Designing a minibinder against a head decoration protein

The target is a head decoration protein from Eubacteriales, possibly a single domain of it.

Target sequence: MANLVEKREFTPKKFYAGEFPVVTDTGTAGKEIAQYDMIMSVTDSTSGAVTLEPATTAGIANVVGIAVNAAKAEEPVVYIMTGEVFADAVNIGAVDAAAAKAALRKLSIFLK

Starting binder: SSAEERAEMIELIMQMIDYMVQEGGFTIEEIANDDIILGNLIRTARKISGRSVEMTKRDAKEAVEAYREQMAAQQ

The two are predicted to dock like this:
Amino acid sequence: MANLVEKREFTPKKFYAGEFPVVTDTGTAGKEIAQYDMIMSVTDSTSGAVTLEPATTAGIANVVGIAVNAAKAEEPVVYIMTGEVFADAVNIGAVDAAAAKAALRKLSIFLK
Amino acid sequence: SSAEERAEMIELIMQMIDYMVQEGGFTIEEIANDDIILGNLIRTARKISGRSVEMTKRDAKEAVEAYREQMAAQQ
């Protein structure tokens, strides 16, 4: 398990907090994303295209993970789908902390 | 695709389920019945395996059932 999910980007900041396997994916930023933003998917109702944005309270059901890199609109963003991370490293914006923790738990992202 | 590769993938997914139960505080019933939780298990397993959605879904469902049976046998 651990060897299937090596960290893809070196990060000097204290982010990874435990042994739960880290799996990553890549998406396209729909707007500016900061490093370690909790992010949500947004589906264009016409084209069906999916982009990623900083998560909002209204979009909590669409959270997909936590961005590893900062990205401008239309740039690629790598994010973790699973893993144990420090709660104080994650940017949850205006989302309630308990709601963010619960949404991330459903992804097997555990705030420590 | 080979029987060995499939068995390895099912075992891997069962290990993921075990982590979720033991360290994440999930119950096996939550994993089996919550569409978001199960869907993310399948999506994660697909990412790891590189296999089709249908093959990954089958392997994940078999792993969930095997884990459920294992837990029931412990009672």
């Amino acid at each position: 398990m651990a060897n299937l999910v090596e960290k893809r980007e070196f990060t000097p900041k204290k982010f990874y907090a435990g042994e739960f396997p880290v799996v990553t994916d890549t998406g396209t930023a729909g707007k500016e994303i900061a490093q370690y933003d909790m992010i949500m998917s947004v589906t264009d109702s016409t084209s069906g295209a999916v982009t990623l944005e900083p998560a909002t309270t209204a979009g909590i059901a669409n959270v997909v993970g936590i961005a590893v890199n900062a990205a401008k609109a239309e740039e690629p963003v790598v994010y973790i789908m699973t893993g144990e991370v420090f709660a104080d490293a994650v940017n949850i914006g205006a989302v309630d902390a308990a709601a963010a923790k619960a949404a991330l738990r459903k992804l097997s992202i555990f705030l420590k | 695709s080979s029987a060995e590769e499939r068995a390895e993938m099912i075992e891997l997914i069962m290990q993921m389920i075990d982590y979720m139960v033991q360290e994440g505080g999930f119950t096996i019933e939550e994993i089996a019945n919550d569409d978001i939780i199960l869907g993310n298990l399948i999506r994660t397993a697909r990412k790891i395996s590189g296999r089709s959605v249908e093959m990954t879904k089958r392997d994940a469902k078999e792993a969930v059932e095997a884990y459920r049976e294992q837990m029931a046998a412990q009672q």

All structures here are computed, and every effect on binding is a prediction that no experiment has checked.

1. The N40->M/R43->K variant's predicted affinity sinks far below that of the starting design. Both positions lie in binder helix 3, where N40 rests against target L107 and R43 against target M81. Methionine removes a polar amide, and lysine keeps the positive charge but lacks arginine's broad guanidinium group. The variant cannot be placed reliably on the target, and this design alone cannot separate the edits.

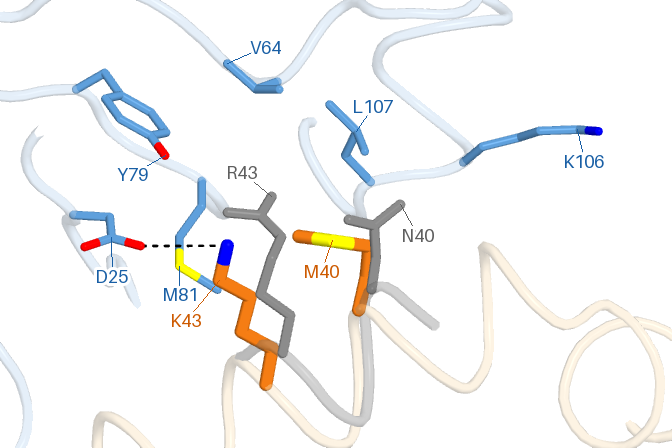
Binder edits N40->M/R43->K are shown near target M81 and L107, with old side chains in gray, new ones in orange and target residues in blue. Dashes in these pictures mark polar contacts in a single prediction; the discussion ignores those that don't recur across predictions.

2. With Y19->R/E30->R, the binder's modeled hold on the target loosens sharply. In the starting design, Y19 of helix 1 lies against target F20 and P21, and E30 of helix 2 forms a salt bridge with target R105. No dependable binding arrangement emerges afterward. Either losing an aromatic ring at a nonpolar patch or reversing the charge opposite an arginine could be responsible.

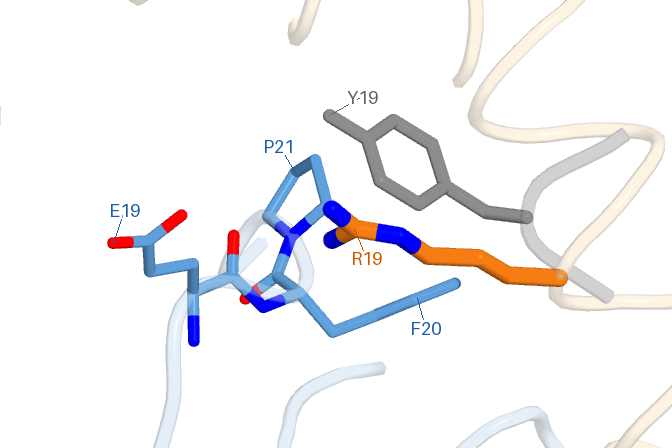
Binder edit Y19->R is shown with target E19, F20 and P21.

3. Binding by the R43->K variant is predicted to trail far behind that of the starting design. Binder R43 lies along target M81, whereas the lysine variant has no well-defined position on the target. This seemingly conservative edit is therefore damaging by itself. Since the charge is retained, arginine's reach or hydrogen-bonding geometry probably matters.

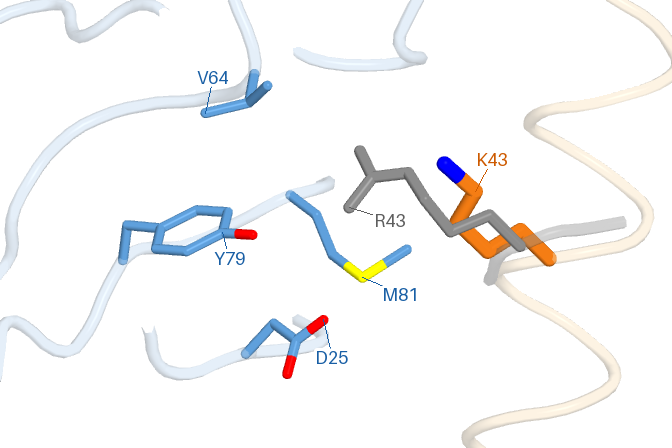
Binder edit R43->K appears among target D25, V64, Y79 and M81.

4. The predicted effect of E23->R/N33->E on binding is favorable. Neither original residue touches the target consistently. The new R23, in helix 1, forms a salt bridge with target E84, while E33, in helix 2, still has no steady partner. Replacing a negative charge with a positive one near an acidic residue is the likelier explanation, although neither edit is tested alone. Both are carried forward.

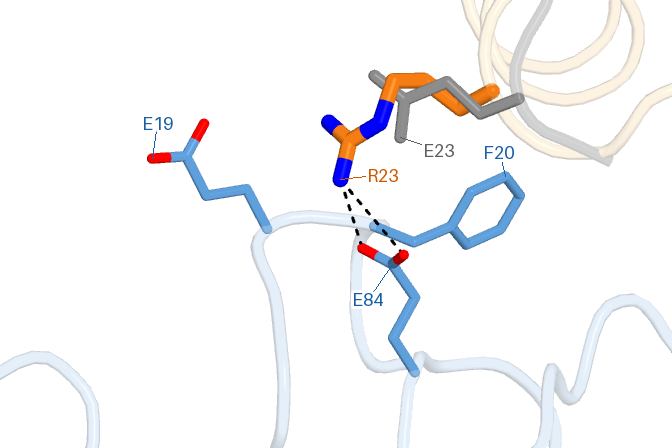
Binder edit E23->R is shown with target E19, F20 and E84.

5. D34->L is expected to leave the binder much less able to bind than the best design so far. Binder D34, in the loop between helices 2 and 3, pairs with the charge of target K106. Leucine is similarly branched but uncharged, and the variant's placement becomes uncertain. The salt bridge may help anchor this loop.

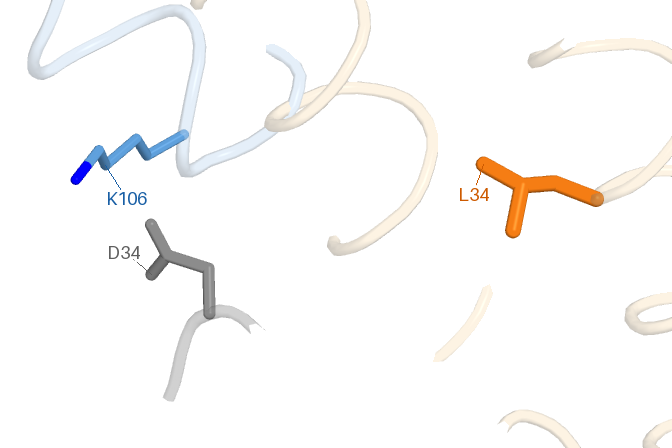
Binder edit D34->L is shown beside target K106, with the variant superimposed on the earlier design's pose.

6. The Y19->F/K47->Y variant's computed affinity falls far below that of the best design so far. Phenylalanine keeps the ring that meets target F20 and P21 but drops its hydroxyl. Binder K47, in helix 3, lies across target V23, D25 and M81 and makes a salt bridge to that aspartate, which tyrosine cannot reproduce. Losing the charge is a plausible cause, but the edits come together and yield no trustworthy complex to inspect.

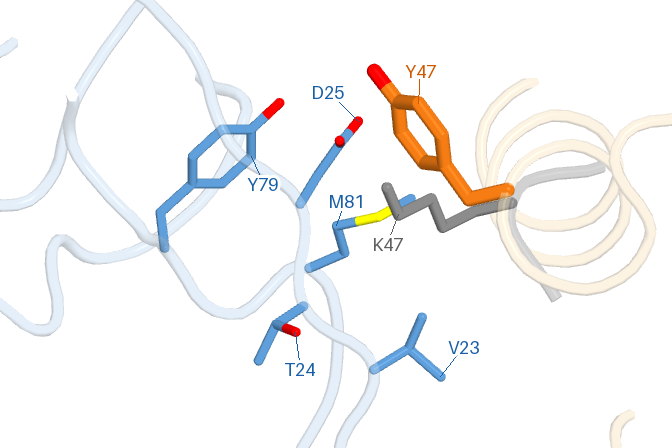
Binder edit K47->Y is overlaid on the earlier design's pose near target V23, D25 and M81.

7. With R23->P, the binder's predicted grip weakens greatly. The salt bridge to target E84 disappears, and proline makes no lasting contact in its place. Elsewhere, binder F26 gains contact with target S108, while binder K47 loses contact with target V23. Proline lacks a backbone NH and restricts the chain's shape, so it may also distort the end of helix 1.

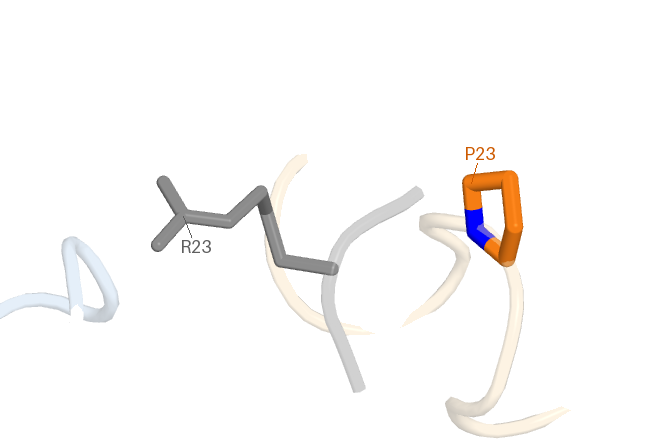
Binder edit R23->P is shown with the old binder laid onto the new pose and no target residue near enough to draw.

8. Binding by the M16->Q variant is predicted to surpass that of the best design so far. This helix 1 edit exchanges a nonpolar side chain for a polar one of similar length. Neither residue makes a steady contact with the target, so the contacts do not explain the gain. Q16 is carried forward with R23 and E33.

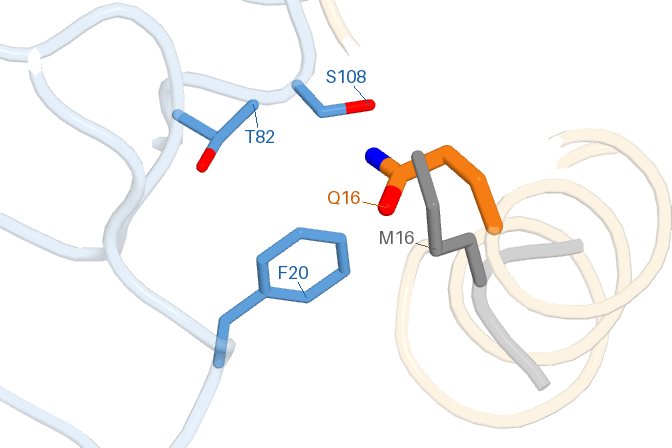
Binder edit M16->Q is shown with target F20, T82 and S108.

9. The computed effect of F26->L/D34->A on binding is strongly unfavorable. Both are binder loop residues: F26 nestles against target R105 and F110, and D34 touches target K106 and pairs with its charge. The edits remove a flat ring suited to arginine and aromatic neighbors, along with a carboxylate. The variant finds no reliable docking position, and either loss could account for that.

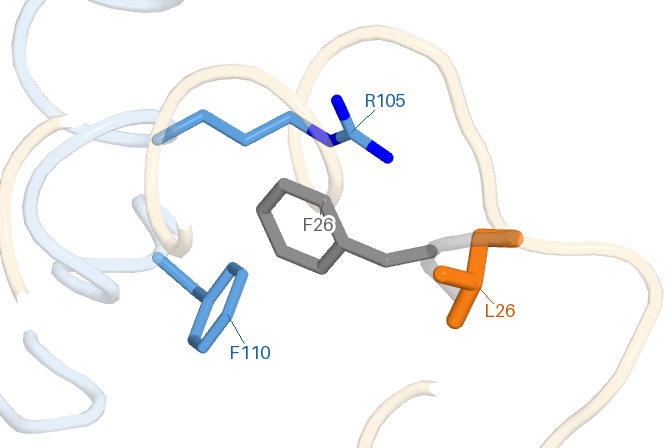
Binder edit F26->L is superimposed on the earlier design's pose beside target R105 and F110.

10. M20->L/R43->K is expected to leave the binder far less able to bind. In helix 1, M20 only grazes target F20 and S108, while L20 settles against the serine. Binder K43 still touches target M81 but trades arginine's hydrogen bond to the target V64 backbone for one to target Y79. The binder shifts: its G24 and N40 gain hydrogen bonds to target R105 and L107, respectively, while its F26 leaves target F110 and its E30 loses the bridge to target R105. Given design 3, lysine may suffice to explain the decline, and leucine's own effect is unknown.

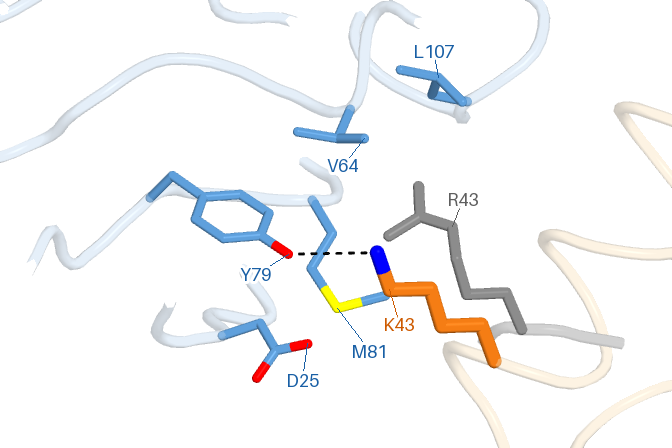
Binder edit R43->K is shown with target V64, Y79, M81 and L107.

11. The R43->Y variant's predicted affinity drops far below that of the best design so far. Tyrosine preserves contact with target M81 and hydrogen bonds to target D25, but the bond to the target V64 backbone is gone. As with lysine, a different hydrogen bond apparently does not replace the one arginine makes.

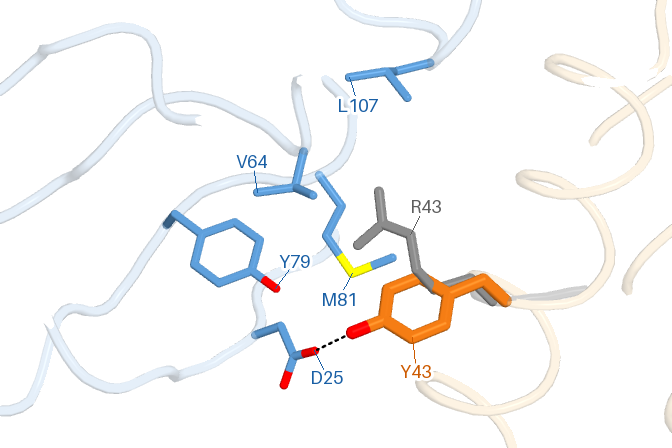
Binder edit R43->Y appears among target D25, V64, Y79 and M81.

12. With Y19->M/E30->S, the modeled hold on the target loosens markedly. Binder M19 still meets target F20 but no longer target P21, and binder S30 gives up the salt bridge to target R105. The bridge from binder R23 to target E84, no longer steady in the best design so far, returns without making up the difference. Reduced nonpolar coverage, the missing charge pair or both may be the cause.

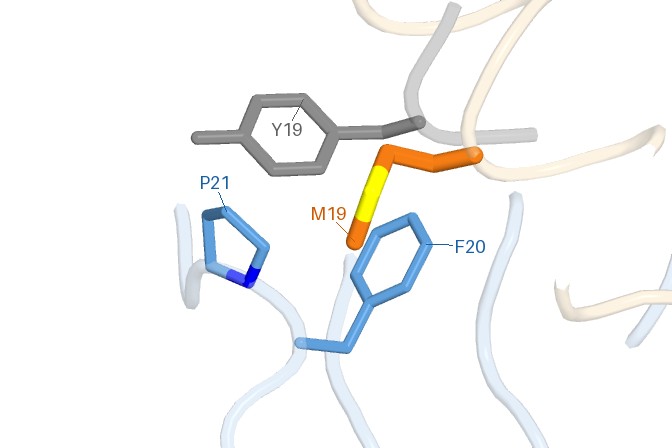
Binder edit Y19->M is shown beside target F20 and P21.

13. Predicted binding by the G25->E variant resembles that of the best design so far. This loop position keeps its backbone hydrogen bond to target R105, and the new side chain reaches target F110 and forms a salt bridge with target K112. Binder M20 also sits more fully against target F20. However, the glutamate comes close to target E84, and repulsion may offset these gains. The design is not adopted.

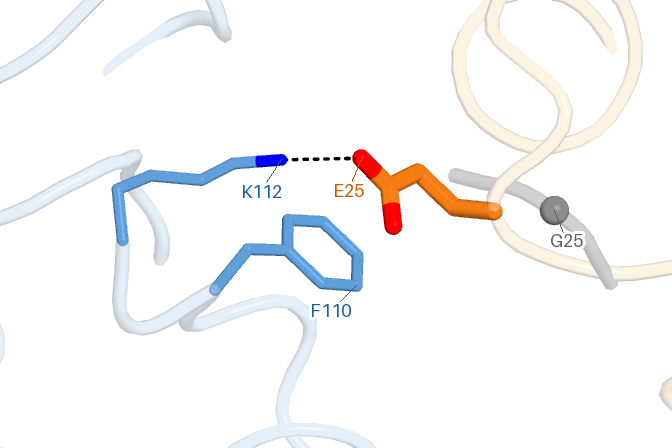
Binder edit G25->E is shown with target F110 and K112.

14. The modeled effect of F26->A/R43->F on binding is highly unfavorable. Alanine strips away the binder ring that meets target R105 and F110. Phenylalanine at binder position 43 might suit target M81, but its side chain cannot hydrogen bond to the target V64 backbone. No convincing bound arrangement results, and the damage cannot be divided between the edits.

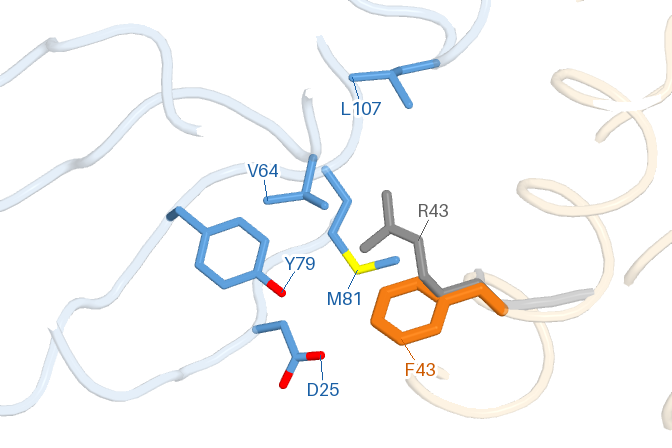
Binder edit R43->F is overlaid on the earlier design's pose near target V64, Y79 and M81.

15. T44->V is expected to leave the binder better able to bind the target. In helix 3, T44 contacts target V23, whereas V44 contacts both target V23 and M81. Binder N40 also gains a hydrogen bond to the target L107 backbone. Exchanging a hydroxyl for a methyl group preserves the shape and probably suits this nonpolar patch better. V44 is carried forward.

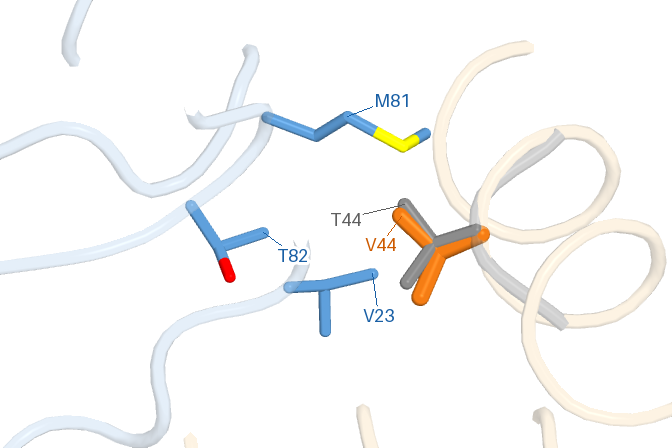
Binder edit T44->V is shown with target V23, M81 and T82.

16. The M20->R/G25->E variant's predicted affinity rises above that of the best design so far. Where binder M20 only brushes target F20 and S108, R20 lies against the ring and hydrogen bonds to the serine. Binder G25 has only a faint contact with target R105, while E25 makes a backbone hydrogen bond to it, touches target F110 and bridges to target K112. Like charges also approach: binder E25 nears target E84, and binder R23 nears target K112. The level outcome of design 13 suggests a contribution from R20 or from the combination, but R20 is never tested alone and the background now includes V44. Both edits are kept.

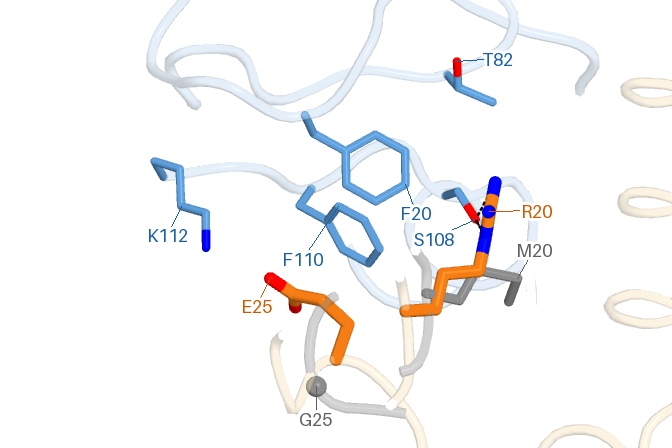
Binder edits M20->R/G25->E are shown with target F20, S108, F110 and K112.

The best design overall is design 16, which carries M16->Q/M20->R/E23->R/G25->E/N33->E/T44->V. It is predicted to bind far better than the starting design, and its interface is modeled with confidence.

Final binder: SSAEERAEMIELIMQQIDYRVQRGEFTIEEIAEDDIILGNLIRVARKISGRSVEMTKRDAKEAVEAYREQMAAQQ

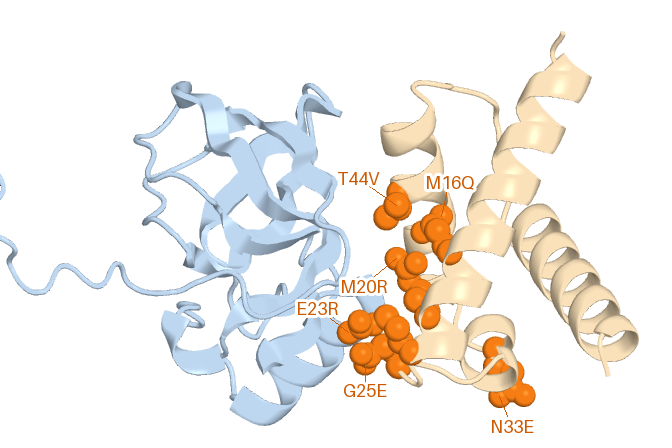
The whole final complex is shown with the target in pale blue, the binder in pale orange and the side chains that differ from the start as orange spheres.

The predictions favor a binder that covers the target's nonpolar patches and complements the charges around them. On binder helix 1, this means tyrosine at 19 over target F20 and P21, and arginine at 23 facing target E84. Arginine at 20, reaching target F20 and S108, is favored together with glutamate at 25, facing target K112. Glutamine at 16 helps for reasons the contacts do not reveal. Around target R105, K106 and F110, the favored binders keep an aromatic F26, acidic E30 and D34, and nonpolar I36 and I37, though of these only D34 is tested alone.

On binder helix 3, the predictions favor arginine at 43, touching target M81 and bonding to the target V64 backbone. They also favor valine at 44, although its contacts are not among those of the final model. Binder N40 stays at target L107, binder K47 at target D25 and binder I48 at target V23. The clearest edits to avoid are proline at 23, leucine in place of the acid at 34, and replacement of R43, even by lysine.